The starting design was a 64-residue minibinder modelled with its first strand paired alongside a strand of bacterial dihydroneopterin aldolase.

Target sequence: MTSTSGQQILTLTGLRFDASLGILAHEKQEPQPIQVDAELNLGPQPLAPRDDDILHVLDYRKVRQIIIDECTSEHVNLLESLIGKLAQRLLQLPGVRGVRVKIAKLEIFDDCEVAIRIETGQW

Starting binder: DDDDEDDYIRWEYFLKSKDGKVARFVLITPANAEESDVISAIPFTFLKRTFTLYVSPNSMVLPV

Here is the predicted structure of the unmutated complex.
Amino acid sequence: MTSTSGQQILTLTGLRFDASLGILAHEKQEPQPIQVDAELNLGPQPLAPRDDDILHVLDYRKVRQIIIDECTSEHVNLLESLIGKLAQRLLQLPGVRGVRVKIAKLEIFDDCEVAIRIETGQW
Amino acid sequence: DDDDEDDYIRWEYFLKSKDGKVARFVLITPANAEESDVISAIPFTFLKRTFTLYVSPNSMVLPV
Repeated sequence: MTSTSGQQILTLTGLRFDASLGILAHEKQEPQPIQVDAELNLGPQPLAPRDDDILHVLDYRKVRQIIIDECTSEHVNLLESLIGKLAQRLLQLPGVRGVRVKIAKLEIFDDCEVAIRIETGQW
Repeated sequence: DDDDEDDYIRWEYFLKSKDGKVARFVLITPANAEESDVISAIPFTFLKRTFTLYVSPNSMVLPV
């Protein structure tokens, strides 16, 4: 019997870096600061990895690098396109059953920031 | 249980002012919806700015 109600969620919060994003000429020529927050539903997992061994868990450093690489590999015009592509990429990682991602443009306006959050897959 | 499977995408849109005011919008679309054009154009005001949210199930939401 393998049905469980518990699940392990990997969370990365407050990841900030410059990304090539936007439709204006200046945005196409110069990266802008964004913040990415992500949660990955890994499903039922052992309560703790045996022997304190990273080989038994998803490496959050690799997830961090995938997020940065996906957001900086090429220019993307719309935040919706970027977050959709990132969510798809993360959902395809082995063991990931659901994805929540939020991306914020931190300096798009003098008085506010704009963000989109997506949730897809199993939660 | 209104959805089931894994066929839905929940979109949340946020605008956040420097003093912490937030505008938040939630849309739910089928994950496999495609060929959809813009479902709606939703105008709104935040910090005395007018924004328009263009919504499509499987493609970009175009800023104004």

Binder residues R10, E12, F14 and K16 made backbone hydrogen bonds to target E119, R117, A115 and E113, respectively. Binder K18, L47, R49 and F51 gathered around the target segment from F109 to C112. All structures and binding effects described here were computed, and would need experiments to confirm them.

## Candidate 1: L47K

Binder loop residue L47, which lay against target D111 and C112, became lysine. Predicted affinity decreased, and the starting design remained the current lead. No reliable pose emerged; the site may suit a nonpolar side chain despite the nearby aspartate.

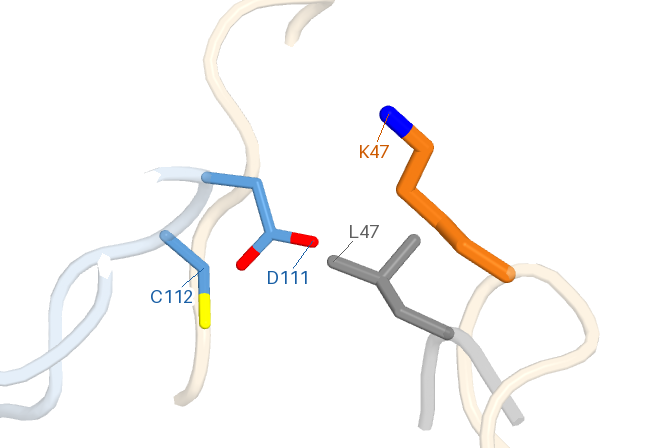
L47K beside target D111 and C112, with the old side chain gray, the new one orange and target residues blue. Here and below, any dashes link polar atoms that lie close in one sampled model; a bond that most other predictions lack is treated as absent in the text.

## Candidate 2: F14W/R49H

Binder F14 touched target K102, A115 and R117, while R49 rested on target F109 and formed a salt bridge with D111. The pair outperformed the start in silico and became the current lead. W14 kept only the A115 contacts, and H49 touched F109 and hydrogen-bonded to D111. Elsewhere, binder Y8, F46 and K48 gained contacts with target T120, C112 and D110, respectively. These may explain the gain, which belongs to neither substitution separately on this evidence.

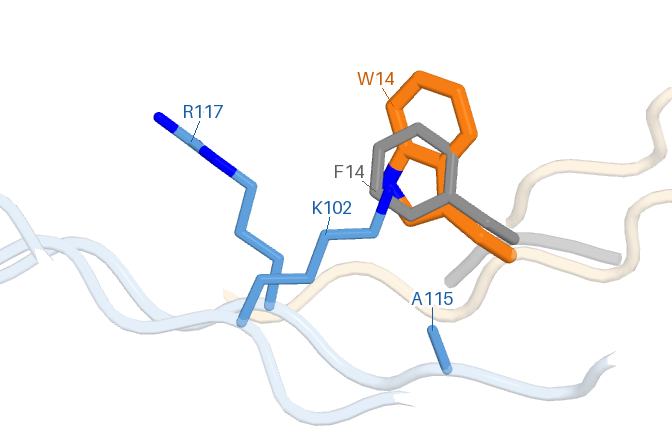
F14W with target K102, A115 and R117.

## Candidate 3: V61T

In the binder's fifth strand, V61 leaned on target E80. Threonine was predicted to be very harmful here and was not kept. The complex could not be modelled confidently, leaving the cause unclear.

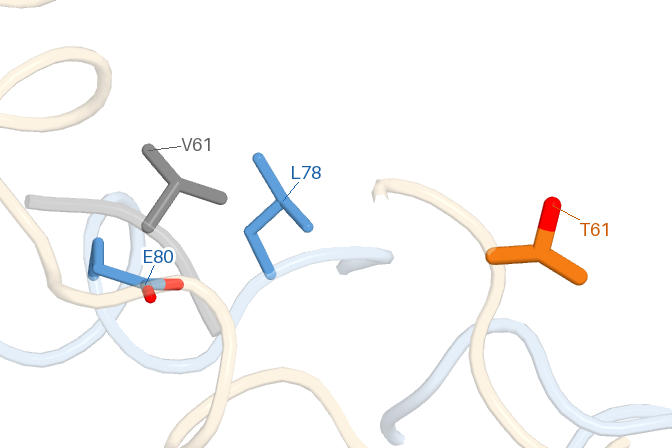
V61T overlaid on the earlier pose, near target L78 and E80.

## Candidate 4: R10I/K16I/L47A

Binder R10 and K16 paired with the backbone of target E119 and E113, and L47 touched target D111 and C112. This candidate greatly underperformed the current lead in silico and had no dependable pose. Removing two positive charges or shortening the leucine could have been responsible.

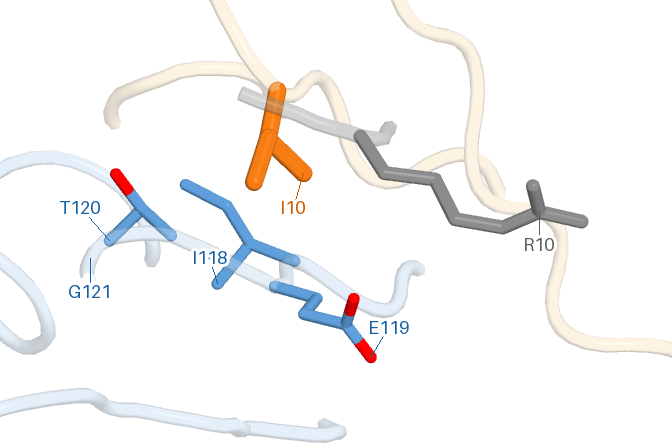
R10I overlaid on the earlier pose, near target I118, E119, T120 and G121.

## Candidate 5: W14F/H49R/M60P

Two reversions, at binder positions facing target A115 and F109/D111, accompanied replacement of M60, which only grazed target E80. Predicted affinity increased, making this the current lead. F14 regained target K102, and R49 formed salt bridges with both D110 and D111, while binder K48 and V61 lost their respective contacts with D110 and E80.

Only M60P now distinguished the binder from the start, so proline accounted for the net gain. It hardly reached E80 either, and may instead have acted by restricting the local backbone.

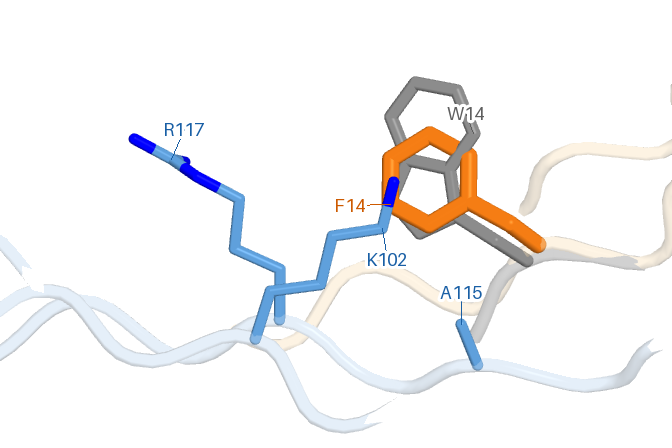
W14F with target K102, A115 and R117.

## Candidate 6: F14E/I39V/P60M

Binder F14 lay against target K102 and A115, I39 had no consistent target contact, and P60 skimmed target E80. Predicted affinity decreased sharply, and the set was discarded. No convincing pose was found; losing the aromatic ring, the proline or both was a plausible cause.

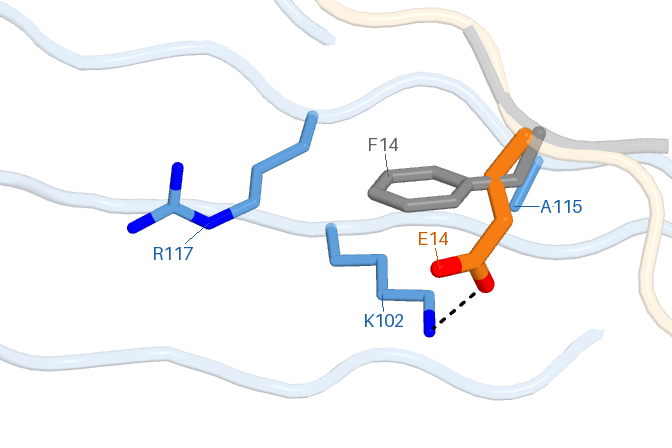
F14E with target K102, A115 and R117.

## Candidate 7: F14A/K16G

These substitutions trimmed two residues in the binder's first strand, F14 over target K102 and A115, and K16 opposite target E113. Together they were predicted to be very harmful, and the binder's placement became uncertain. Alanine offers little packing surface and glycine loosens strands, so either could have weakened the pairing.

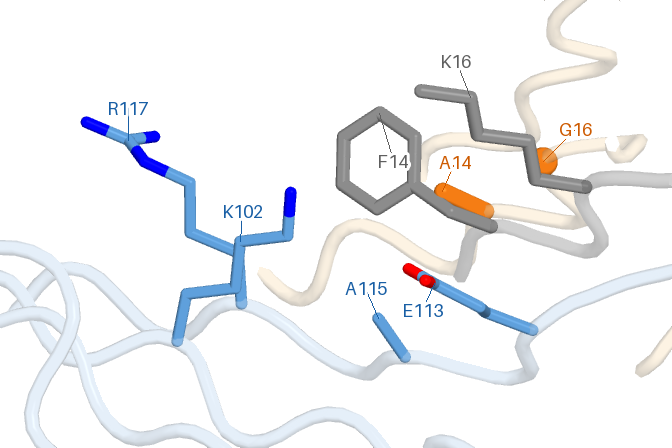
F14A/K16G with target K102, E113, A115 and R117.

## Candidate 8: V61T

V61T was tried again, now beside P60 and with the binder's valine touching target L78 instead of E80. Predicted affinity increased, and this candidate became the current lead. T61 kept the L78 contact, while binder V64 lost its contact with target V114. These contacts do not explain the gain, but the contrast with candidate 3 shows that a substitution's predicted effect can depend on the surrounding sequence.

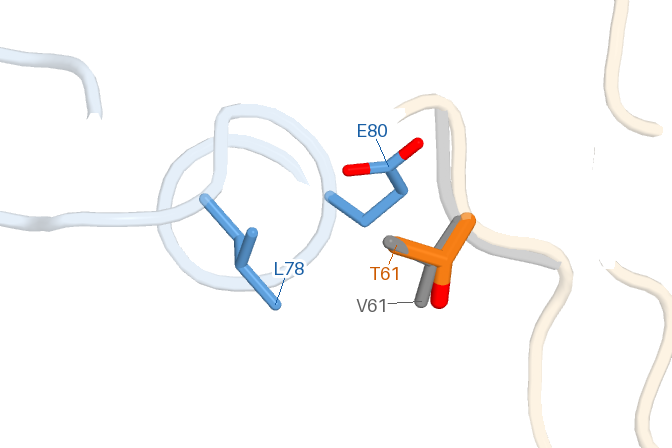
V61T with target L78 and E80.

## Candidate 9: Y8Q/L15F/R49K

Binder Y8 brushed target E119 and T120, L15 covered target V114, and R49 bridged target D110 and D111. The combination underperformed in silico and was dropped. Q8 and F15 retained their predecessors' contacts, whereas K49 held F109 and D111 but lost D110. Arginine's broader charged group may span both aspartates better, although this substitution was not tested alone.

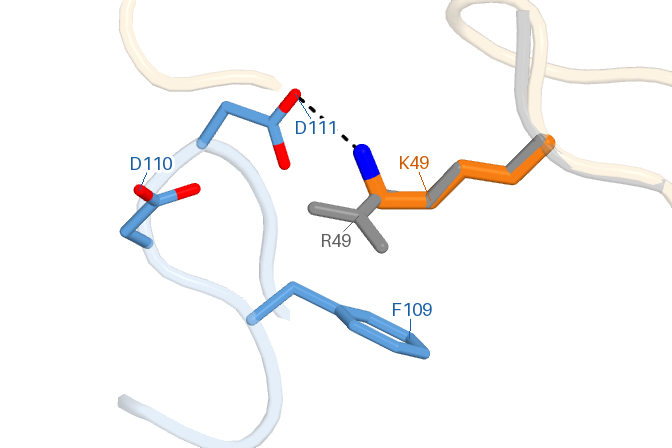
R49K with target F109, D110 and D111.

## Candidate 10: F14W/K16Q/F46W

Binder F14 contacted target K102 and A115, K16 paired with target E113, and F46 sat against target C112. A large decrease in predicted affinity followed, with no trustworthy pose. Because candidate 2 had accommodated W14, the other substitutions or the changed background seemed likelier causes.

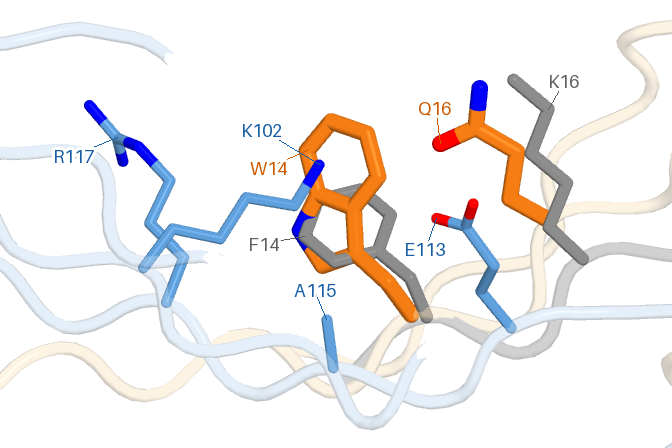
F14W/K16Q with target K102, E113, A115 and R117.

## Candidate 11: K18I

Binder loop residue K18 hydrogen-bonded to the backbone of target D110 and D111 and rested against D111. Isoleucine was predicted to be strongly harmful. No clear binding arrangement remained, but a branched, uncharged side chain probably suits this acidic loop less than a flexible, positive one.

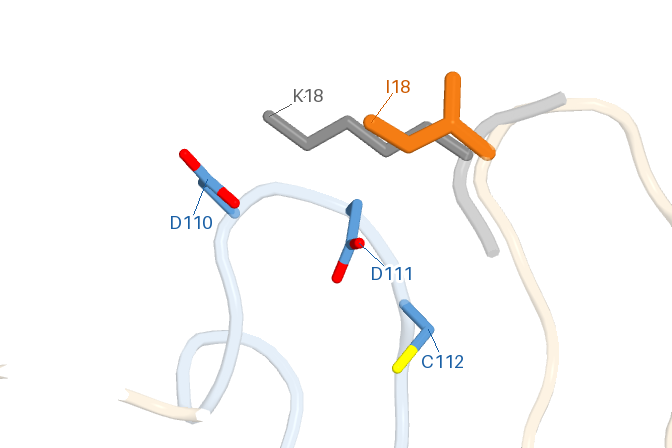
K18I with target D110, D111 and C112.

## Candidate 12: F46E

In the binder's third strand, F46 covered target C112. With glutamate there, predicted affinity decreased steeply and the pose was unresolved. The substitution presumably removed nonpolar packing and may have brought negative charge too near the target's acidic loop.

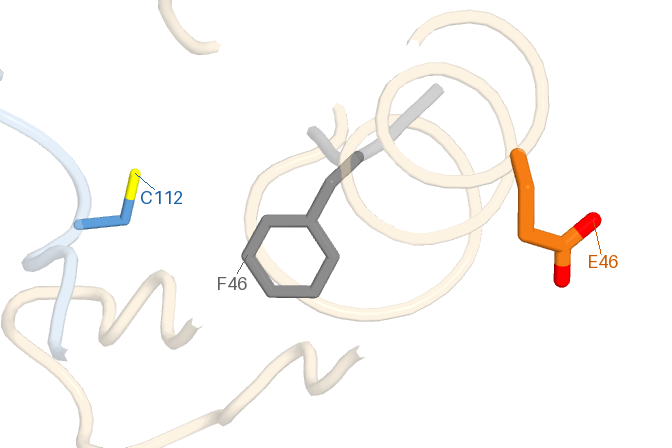
F46E overlaid on the earlier pose, near target C112.

## Candidate 13: W11V

From the binder's first strand, W11 reached target E80, I116 and I118. The valine variant underperformed by a wide margin in silico and could not be placed reliably. Although valine favors strands, it is probably too small to cover the same surface.

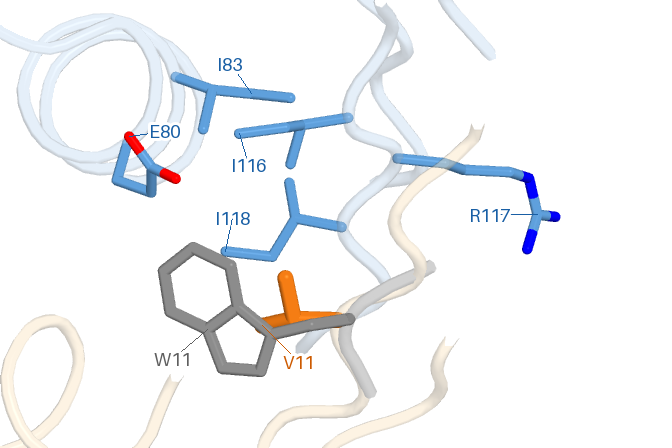
W11V with target E80, I83, I116, R117 and I118.

## Candidate 14: A23V

A23, in the binder's second strand, made no persistent target contact. Valine was predicted to be harmless but offered no advantage, so the current lead stood. V23 also stayed off the interface, although binder F46 lost its contact with target C112. That contact alone therefore seems insufficient to explain the F46E result.

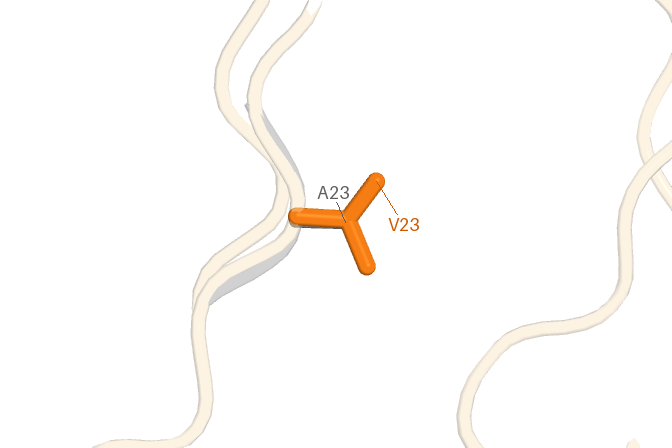
A23V, with no target residue close enough to be drawn.

## Candidate 15: R10N/R49W/T61K

Binder R10 paired with target E119, R49 engaged target F109, D110 and D111, and T61 touched target L78. Predicted affinity decreased greatly, and no credible pose remained. Tryptophan cannot replace arginine's salt bridges, which may have contributed, but the three effects could not be separated.

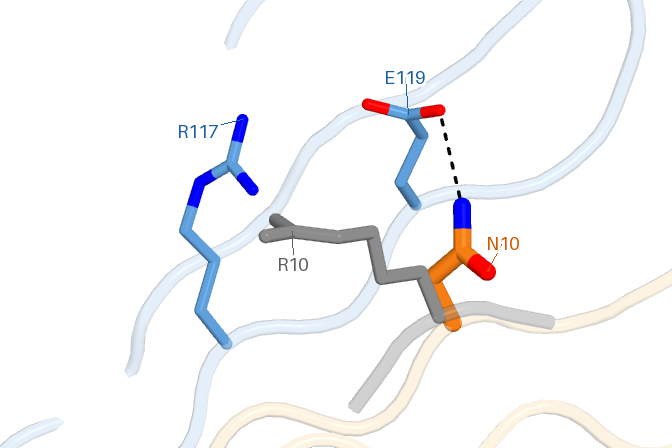
R10N with target R117 and E119.

## Candidate 16: K16R/R49K/L62K

Binder K16 and L62 hydrogen-bonded through their backbones to target E113 and E80, while R49 bridged target D110 and D111. The set was predicted to be severely harmful and was rejected. Without a reliable model the cause stayed open, although R49K had also appeared in the underperforming candidate 9.

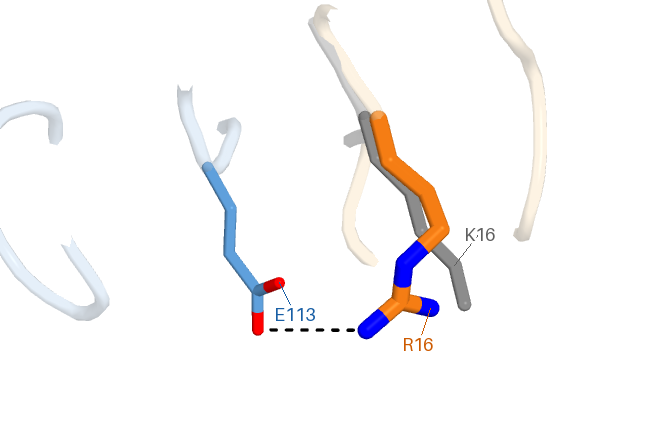
K16R with target E113.

## The resulting design

Candidate 8 was the best overall. It carried only M60P/V61T, yet far outperformed the start in silico and had a confidently predicted interface.

Final binder: DDDDEDDYIRWEYFLKSKDGKVARFVLITPANAEESDVISAIPFTFLKRTFTLYVSPNSPTLPV

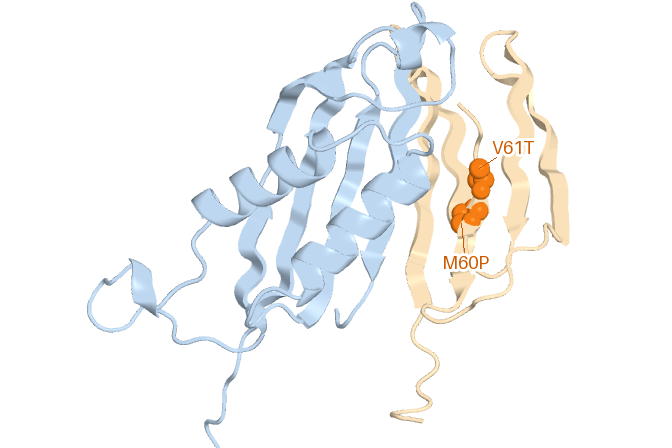
The final complex, with the target pale blue, the binder pale orange and the side chains changed by M60P/V61T as orange spheres.

The predictions favor a binder strand that pairs with target E113 to E119 through positions 10, 12, 14 and 16. Along it, binder I9, W11, Y13 and L15 cover target V114, I116 and I118, with a large aromatic preferred over valine at 11. An aromatic at binder position 14 covers target A115, and binder E12 complements target R117.

Around the target's acidic loop, they favor lysine at binder position 18 and probably arginine at 49, supported by nonpolar F46, L47 and F51. Near target L78 and E80, they favor binder P60 with T61, a threonine that helped only in the background containing the proline. The changes to avoid are shrinking W11, making K18 nonpolar and placing charge at 46 or 47. Replacing K16 or removing the ring at 14 also looks unfavorable, though both were tested only alongside other substitutions.